Scientist: The target is 12990_t:CDS:1 from Ambispora gerdemannii, possibly a single domain of it: MPEQSVTPSNSVYDAQHEEIDIFLESIKNKPILEQKQKLGDRLFPKVKATVKSLGMKAQASKVTIILLDTDDLRELAHSMNDPDRFKVKVEAAVAKIATGSIAAK

The starting nanobody, numbered sequentially like the target, is: DVQLVESGGGVVQPGGSLRLSCVASGYTFGIYAMGWYRQAPGKEREKVAHITIGGRTDYADSAKGRFTISRDESKNTVYLQMNSLRPEDTAAYYCRADVLLRRRAYWGQGTLVTVSS

Folding the sequences together gives this model.
Amino acid sequence: MPEQSVTPSNSVYDAQHEEIDIFLESIKNKPILEQKQKLGDRLFPKVKATVKSLGMKAQASKVTIILLDTDDLRELAHSMNDPDRFKVKVEAAVAKIATGSIAAK
Amino acid sequence: DVQLVESGGGVVQPGGSLRLSCVASGYTFGIYAMGWYRQAPGKEREKVAHITIGGRTDYADSAKGRFTISRDESKNTVYLQMNSLRPEDTAAYYCRADVLLRRRAYWGQGTLVTVSS
């Protein structure tokens, strides 16, 4: 695996995504609800920071559980290291709360 | 805390139908999923169906094709439509709500379903 050293500009990006893959591997044999709980623990502080930085009026816990309602936990987990993609996901989840398609009256 | 109140149980003949309701109150903003479990006398409680905040459903094999879980637009109430009921469906039916980020599950008091002639 020595060839990975020839692209140092991508080394932080590759290491961050490799850590996510190791995390996902560590939870893959757990019940799906537990997998979502553990990913949720990682997501929550990032969601909270993102909601705050965008000046949004949404509860981070609600946004987080909306994000976790997906068949593709791998894509969600990796989005944590892609700020533009993560921001779009948070905005979409907040919009669902605001339009009432998820939130009750 | 989340409070759950079930209703709609009763006595019905084989082949009949019942619609169970579960109303959630309290900390409902944190509910990730709601669902139905049942427990027949002398048996362990088993999952019947659940529905997530986004409307995704999952059913036990024994329920597929006969039972339908749904929620109203408010998502504070979930329903279990039970069709083609059989004597082996006789059980206490319990509503469960999962508050994922607090790692907490809440249960209702149960509603009785008896299928007999």

Colleague: All structures and binding outcomes here are computed, not measured.

Scientist: Does the Y32K variant hold on to the target more tightly?

Colleague: Seemingly not; its predicted grip is far looser. The binder's Y32, in CDR1, lies against the target's L33, K36, I65 and D69 and hydrogen-bonds to K36. Lysine leaves no reliable pose, perhaps because it trades a broad ring for a flexible chain with the same charge as K36.

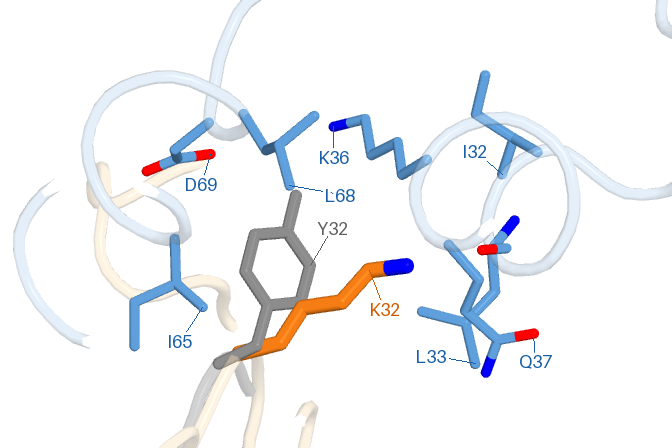
Y32K laid onto the earlier pose, with the old side chain gray, the new one orange and target residues including L33, K36, I65 and D69 blue. Each close-up shows one of several predicted models, with close polar atoms joined by dashes; only those that persist from model to model count as bonds in the text.

Scientist: Does Y32A compromise recognition of the target?

Colleague: Yes, severely in the prediction, with no convincing complex. Alanine brings no charge, so the loss of tyrosine's ring and hydroxyl appears to be damaging in itself. The starting sequence remains the working design.

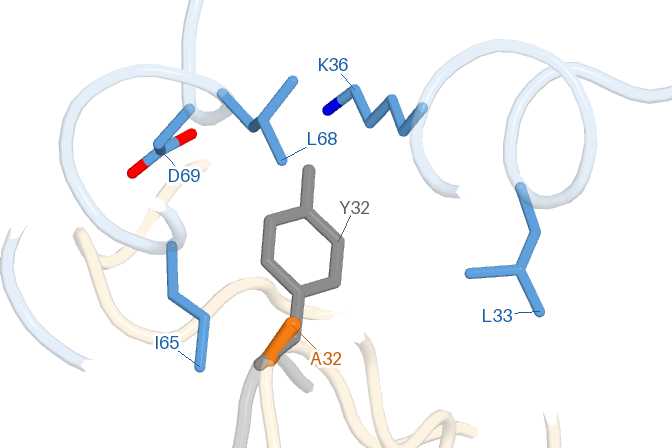
Y32A with target residues L33, K36, I65, L68 and D69.

Scientist: Is I53V bad news for binding?

Colleague: No, it's predicted to be good news. In CDR2, the binder's I53 rests on the target's K62, I65, I66 and I102. Valine keeps I65 and I66, gives up the other two and gains D69. Being one carbon shorter, it may sit more comfortably while still covering the hydrophobic pair. I53V enters the working design.

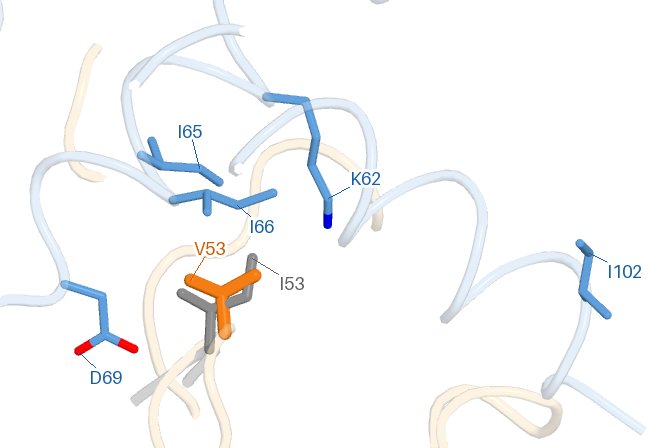
I53V with target residues K62, I65, I66, D69 and I102.

Scientist: Would Y32L/L100Q bind better or worse than the working design?

Colleague: Far worse, by prediction, and it has no dependable pose. Leucine cannot make Y32's hydrogen bond to the target's K36. In CDR3, glutamine puts a polar amide where the binder's L100 meets the target's L33, K36, Q37 and L68. Either swap could be responsible.

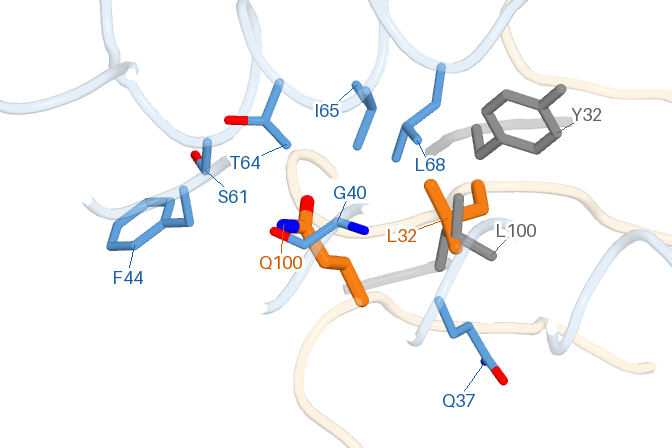
Y32L/L100Q with target residues including Q37, I65 and L68.

Scientist: Characterise the binding outcome of L100A.

Colleague: Predicted binding is greatly impaired, and the binder cannot be placed with confidence. A methyl group probably covers too little of the surface that leucine fills, between the target's two leucines and the carbon stems of K36 and Q37.

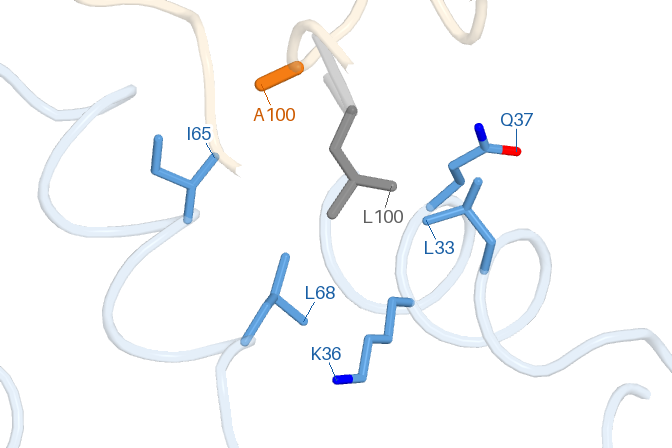
L100A laid onto the earlier pose, with target residues L33, K36, Q37, I65 and L68.

Scientist: Does L101F give a tighter hold?

Colleague: Seemingly not; the modelled hold is much weaker, with no trustworthy pose. The binder's L101, in CDR3, nestles against the target's G40, S61, T64 and I65. Glycine's lack of a side chain can leave a hollow on a helix, and this one may fit leucine but not a larger, rigid ring.

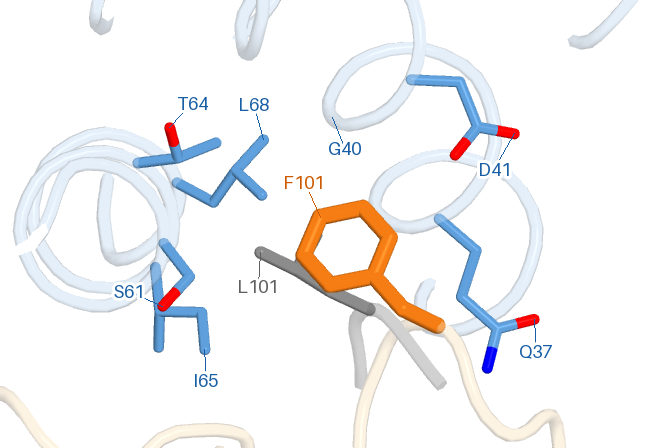
L101F with target residues including G40, S61, T64 and I65.

Scientist: Does L100Y/R103Y compromise recognition?

Colleague: Yes, predicted recognition suffers badly, and no clear pose emerges. The binder's R103, also in CDR3, leans on the target's Q37 and forms a salt bridge with D41, which neutral tyrosine cannot do. The other tyrosine may crowd the space L100 occupies, but the two effects cannot be separated.

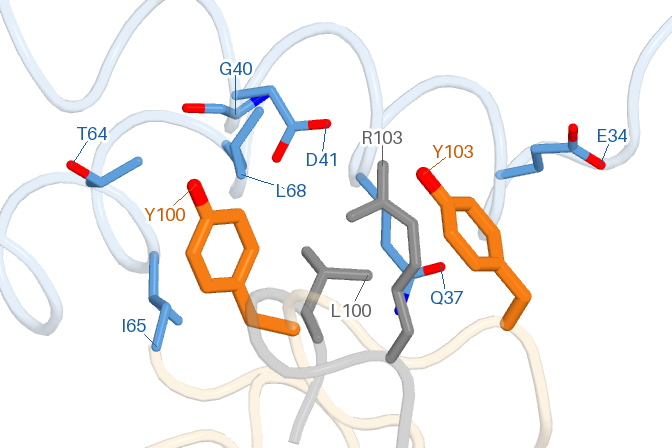
L100Y/R103Y with target residues including Q37, D41, I65 and L68.

Scientist: Is G30D bad news for the binder?

Colleague: No, the prediction makes it good news. Glycine at this CDR1 position only grazes the target's I65, and aspartate only grazes S61 and I65, which hardly explains the gain. The effect may be indirect: the binder's Y32 now lies against K36 and its R56 hydrogen-bonds to the backbone of D69, though L100 loses L68. G30D joins I53V in the working design.

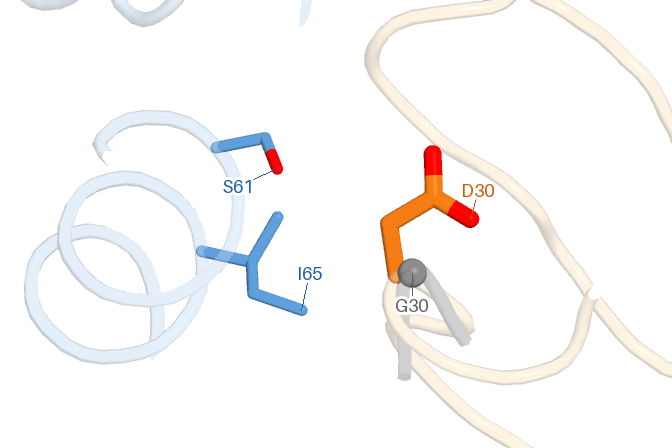
G30D with target residues S61 and I65.

Scientist: Would R56S bind better or worse than that design?

Colleague: Much worse, according to the prediction, with no credible pose. Besides that backbone bond, R56 reaches from CDR2 to lie on the target's D69 and T70 and form salt bridges with D69 and D71. Serine has neither the length nor the charge that this acidic loop seems to need.

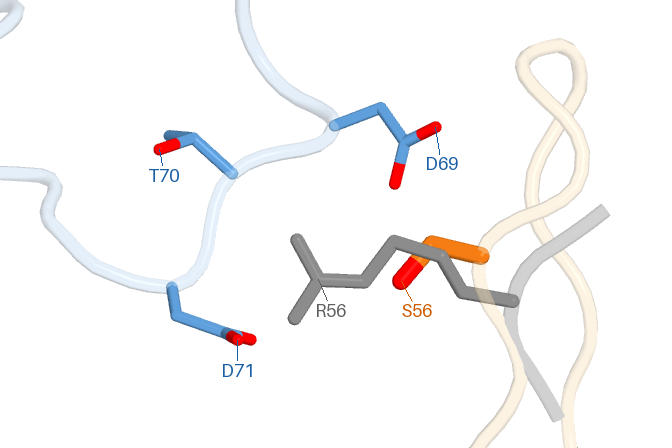
R56S with target residues D69, T70 and D71.

Scientist: How would you characterise binding with R103T?

Colleague: Heavily impaired in the prediction, with the pose unresolved. This time the arginine is replaced on its own. Threonine is short and neutral, so the likely cost is the salt bridge to the target's D41, along with the contact with Q37.

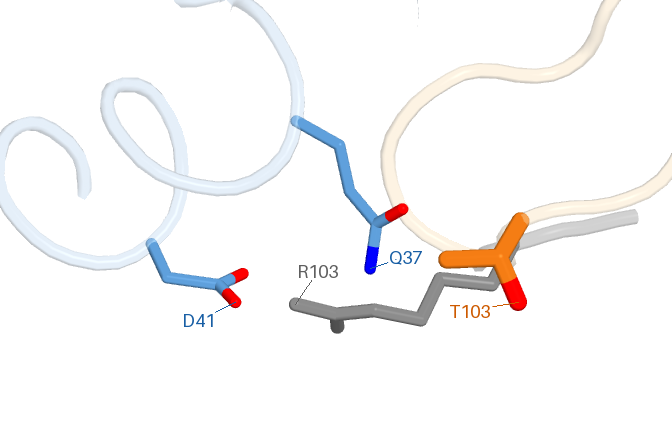
R103T with target residues Q37 and D41.

Scientist: Does the V53G variant hold on more tightly?

Colleague: Seemingly not; its predicted grip loosens. Valine covers the target's I65, I66 and D69, whereas glycine just brushes D69. The binder's Y32 gains a hydrogen bond to the backbone of L68, but that apparently does not make up for the lost hydrophobic contact. Valine stays.

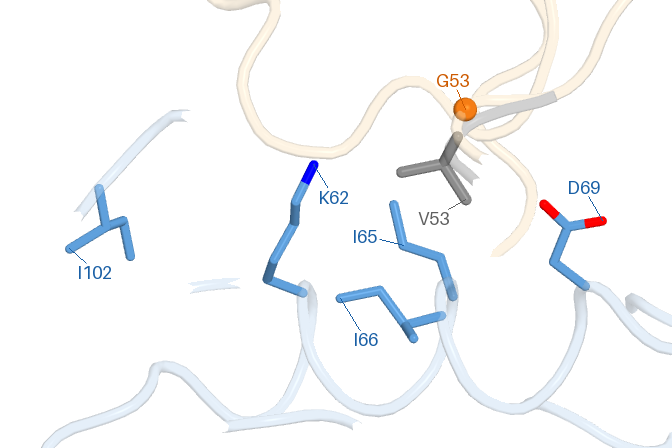
V53G with target residues K62, I65, I66, D69 and I102.

Scientist: Does D30N/L100M compromise recognition?

Colleague: Yes, the predicted loss is large, although both new residues make more contact. The binder's N30 settles on the target's I65, M100 adds I65 and L68 to leucine's L33, K36 and Q37, and the binder's D98 reaches L33. However, R56 loses its bond to the D69 backbone and L101 loses I65. Those losses, the missing charge at 30 or methionine's flexibility could each contribute. Touching more of the target is no guarantee of a better design.

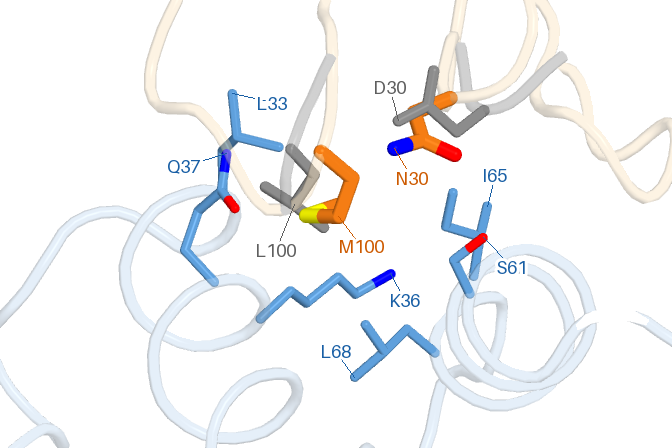
D30N/L100M with target residues L33, K36, Q37, S61, I65 and L68.

Scientist: Is Y32I/R103W bad news for binding?

Colleague: Yes, very bad news in the prediction, with no settled pose. Isoleucine lacks the ring that spans the target's L33, K36, I65, L68 and D69, and the hydroxyl that bonds to K36. Tryptophan offers bulk but no charge for D41. Both positions are sensitive alone, so I can't divide the blame.

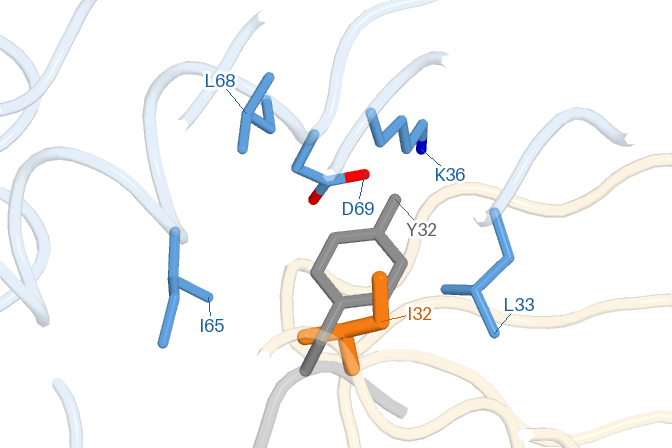
The Y32I swap with target residues L33, K36, I65, L68 and D69.

Scientist: Would V53L bind better or worse than the working design?

Colleague: It's expected to bind far worse, and no firm pose replaces valine's fit against the target's I65, I66 and D69. Leucine is the same size as the original isoleucine, so shape is the likelier cause. Valine and isoleucine branch right next to the backbone, while leucine branches one carbon further out, where it may clash.

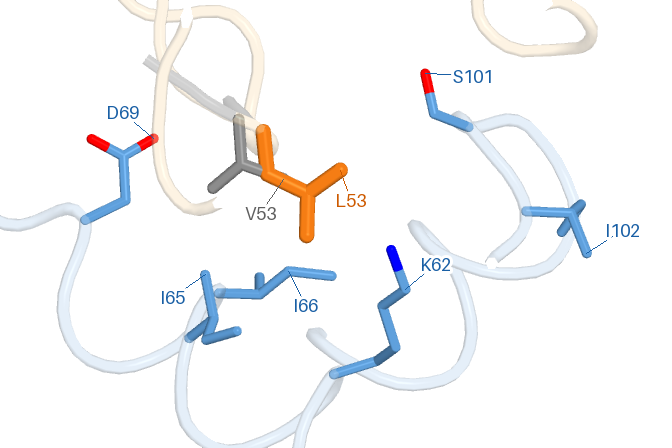
V53L with target residues including K62, I65, I66 and D69.

Scientist: Characterise the outcome of F29D/L100I.

Colleague: Predicted binding improves. In CDR1, the binder's F29 lies on the target's Q59 and K62, with a backbone hydrogen bond to K62; aspartate keeps only that bond. I100 retains K36 and Q37 but lets go of L33. These thinner contacts don't explain the gain. A negative charge near K62 might help, though no salt bridge appears, or isoleucine might steady CDR3. Neither swap can be credited alone, and both enter the working design.

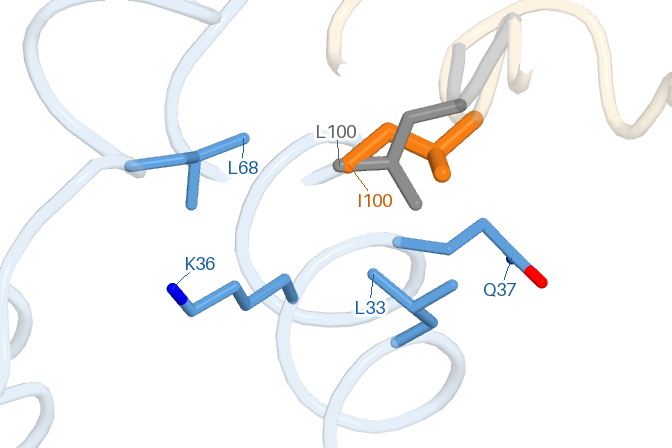
The L100I swap with target residues L33, K36, Q37 and L68.

Scientist: Does V53A tighten the hold on the target?

Colleague: Seemingly not; the computed grip loosens. Alanine only skims the target's K62, I65 and I66, where valine sits firmly on I65, I66 and D69. Two of the binder's hydrogen bonds also go, from the D29 backbone to K62 and from Y32 to D69. Like glycine, alanine is probably too small.

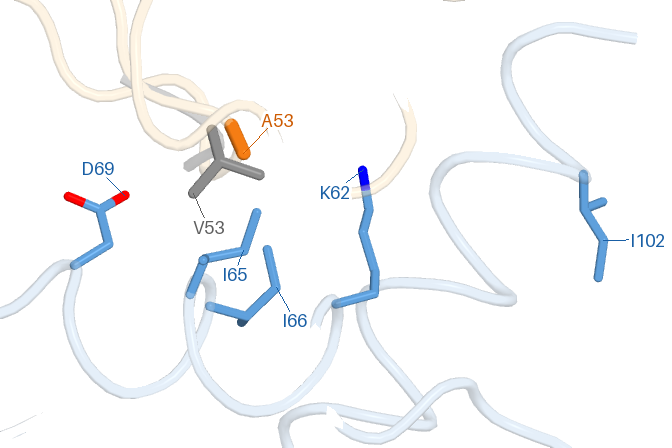
V53A with target residues K62, I65, I66, D69 and I102.

Scientist: Does R103P compromise recognition?

Colleague: Yes, predicted recognition falls sharply. Proline gives up the target's Q37 and D41 and finds no lasting contact, and the pose shifts. The binder's V99 gains a backbone hydrogen bond to Q37, and I100 reaches I65 and L68, but D29 loses its bond to K62, Y32 loses I65 and L101 loses G40. The missing salt bridge is a likely cause, and proline may also distort the loop.

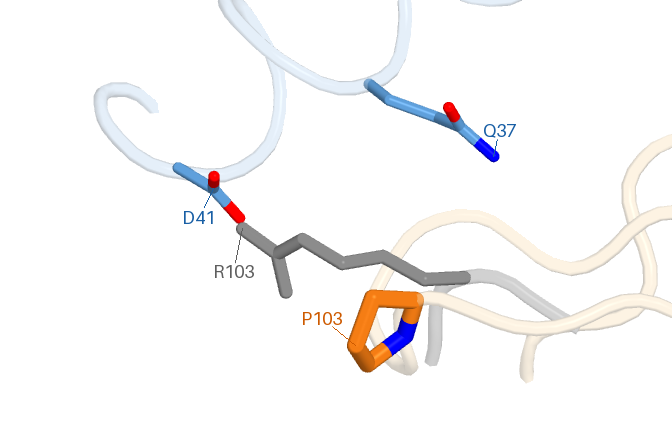
R103P with target residues Q37 and D41.

Scientist: Which design comes out best overall?

Colleague: The one carrying F29D/G30D/I53V/L100I. It is predicted to bind far better than the start, with a confidently modelled interface: DVQLVESGGGVVQPGGSLRLSCVASGYTDDIYAMGWYRQAPGKEREKVAHITVGGRTDYADSAKGRFTISRDESKNTVYLQMNSLRPEDTAAYYCRADVILRRRAYWGQGTLVTVSS

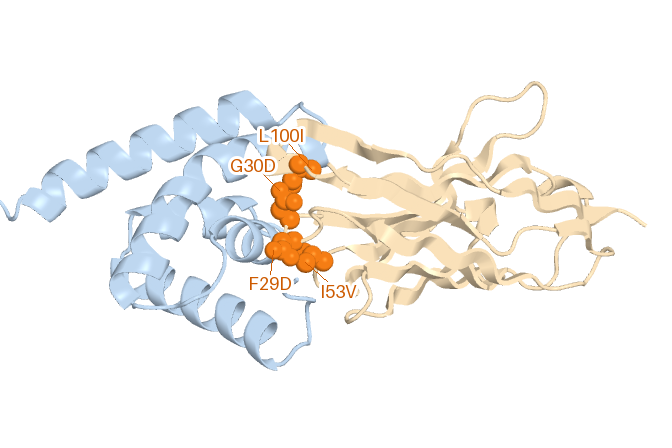
The whole final complex, with the target pale blue, the binder pale orange and side chains that differ from the start as orange spheres.

Scientist: So what does this target want from a binder?

Colleague: The predictions favor closely fitted side chains on its helices, with arginines meeting the aspartates on either side. On the binder, they favor tyrosine at 32, covering the target's L33, I65 and L68 and hydrogen-bonding to K36 and D69. Valine suits 53, over I65 and I66. Position 100 does well with leucine or isoleucine against K36 and Q37, and 101 with leucine over G40. R56 pairs with the target's D69 and D71, despite lying near the like-charged K36, and R103 pairs with D41. The binder's T52 and G54 backbone also hydrogen-bond to D69, though neither is varied here. Aspartate is favored at 30, and at 29 in combination with I100, for less clear reasons.

The predictions argue against replacing Y32 or either arginine, shrinking 53 or 100 to alanine, and putting glycine or leucine at 53 or phenylalanine at 101. At the hydrophobic positions, they appear to reward fit more than size.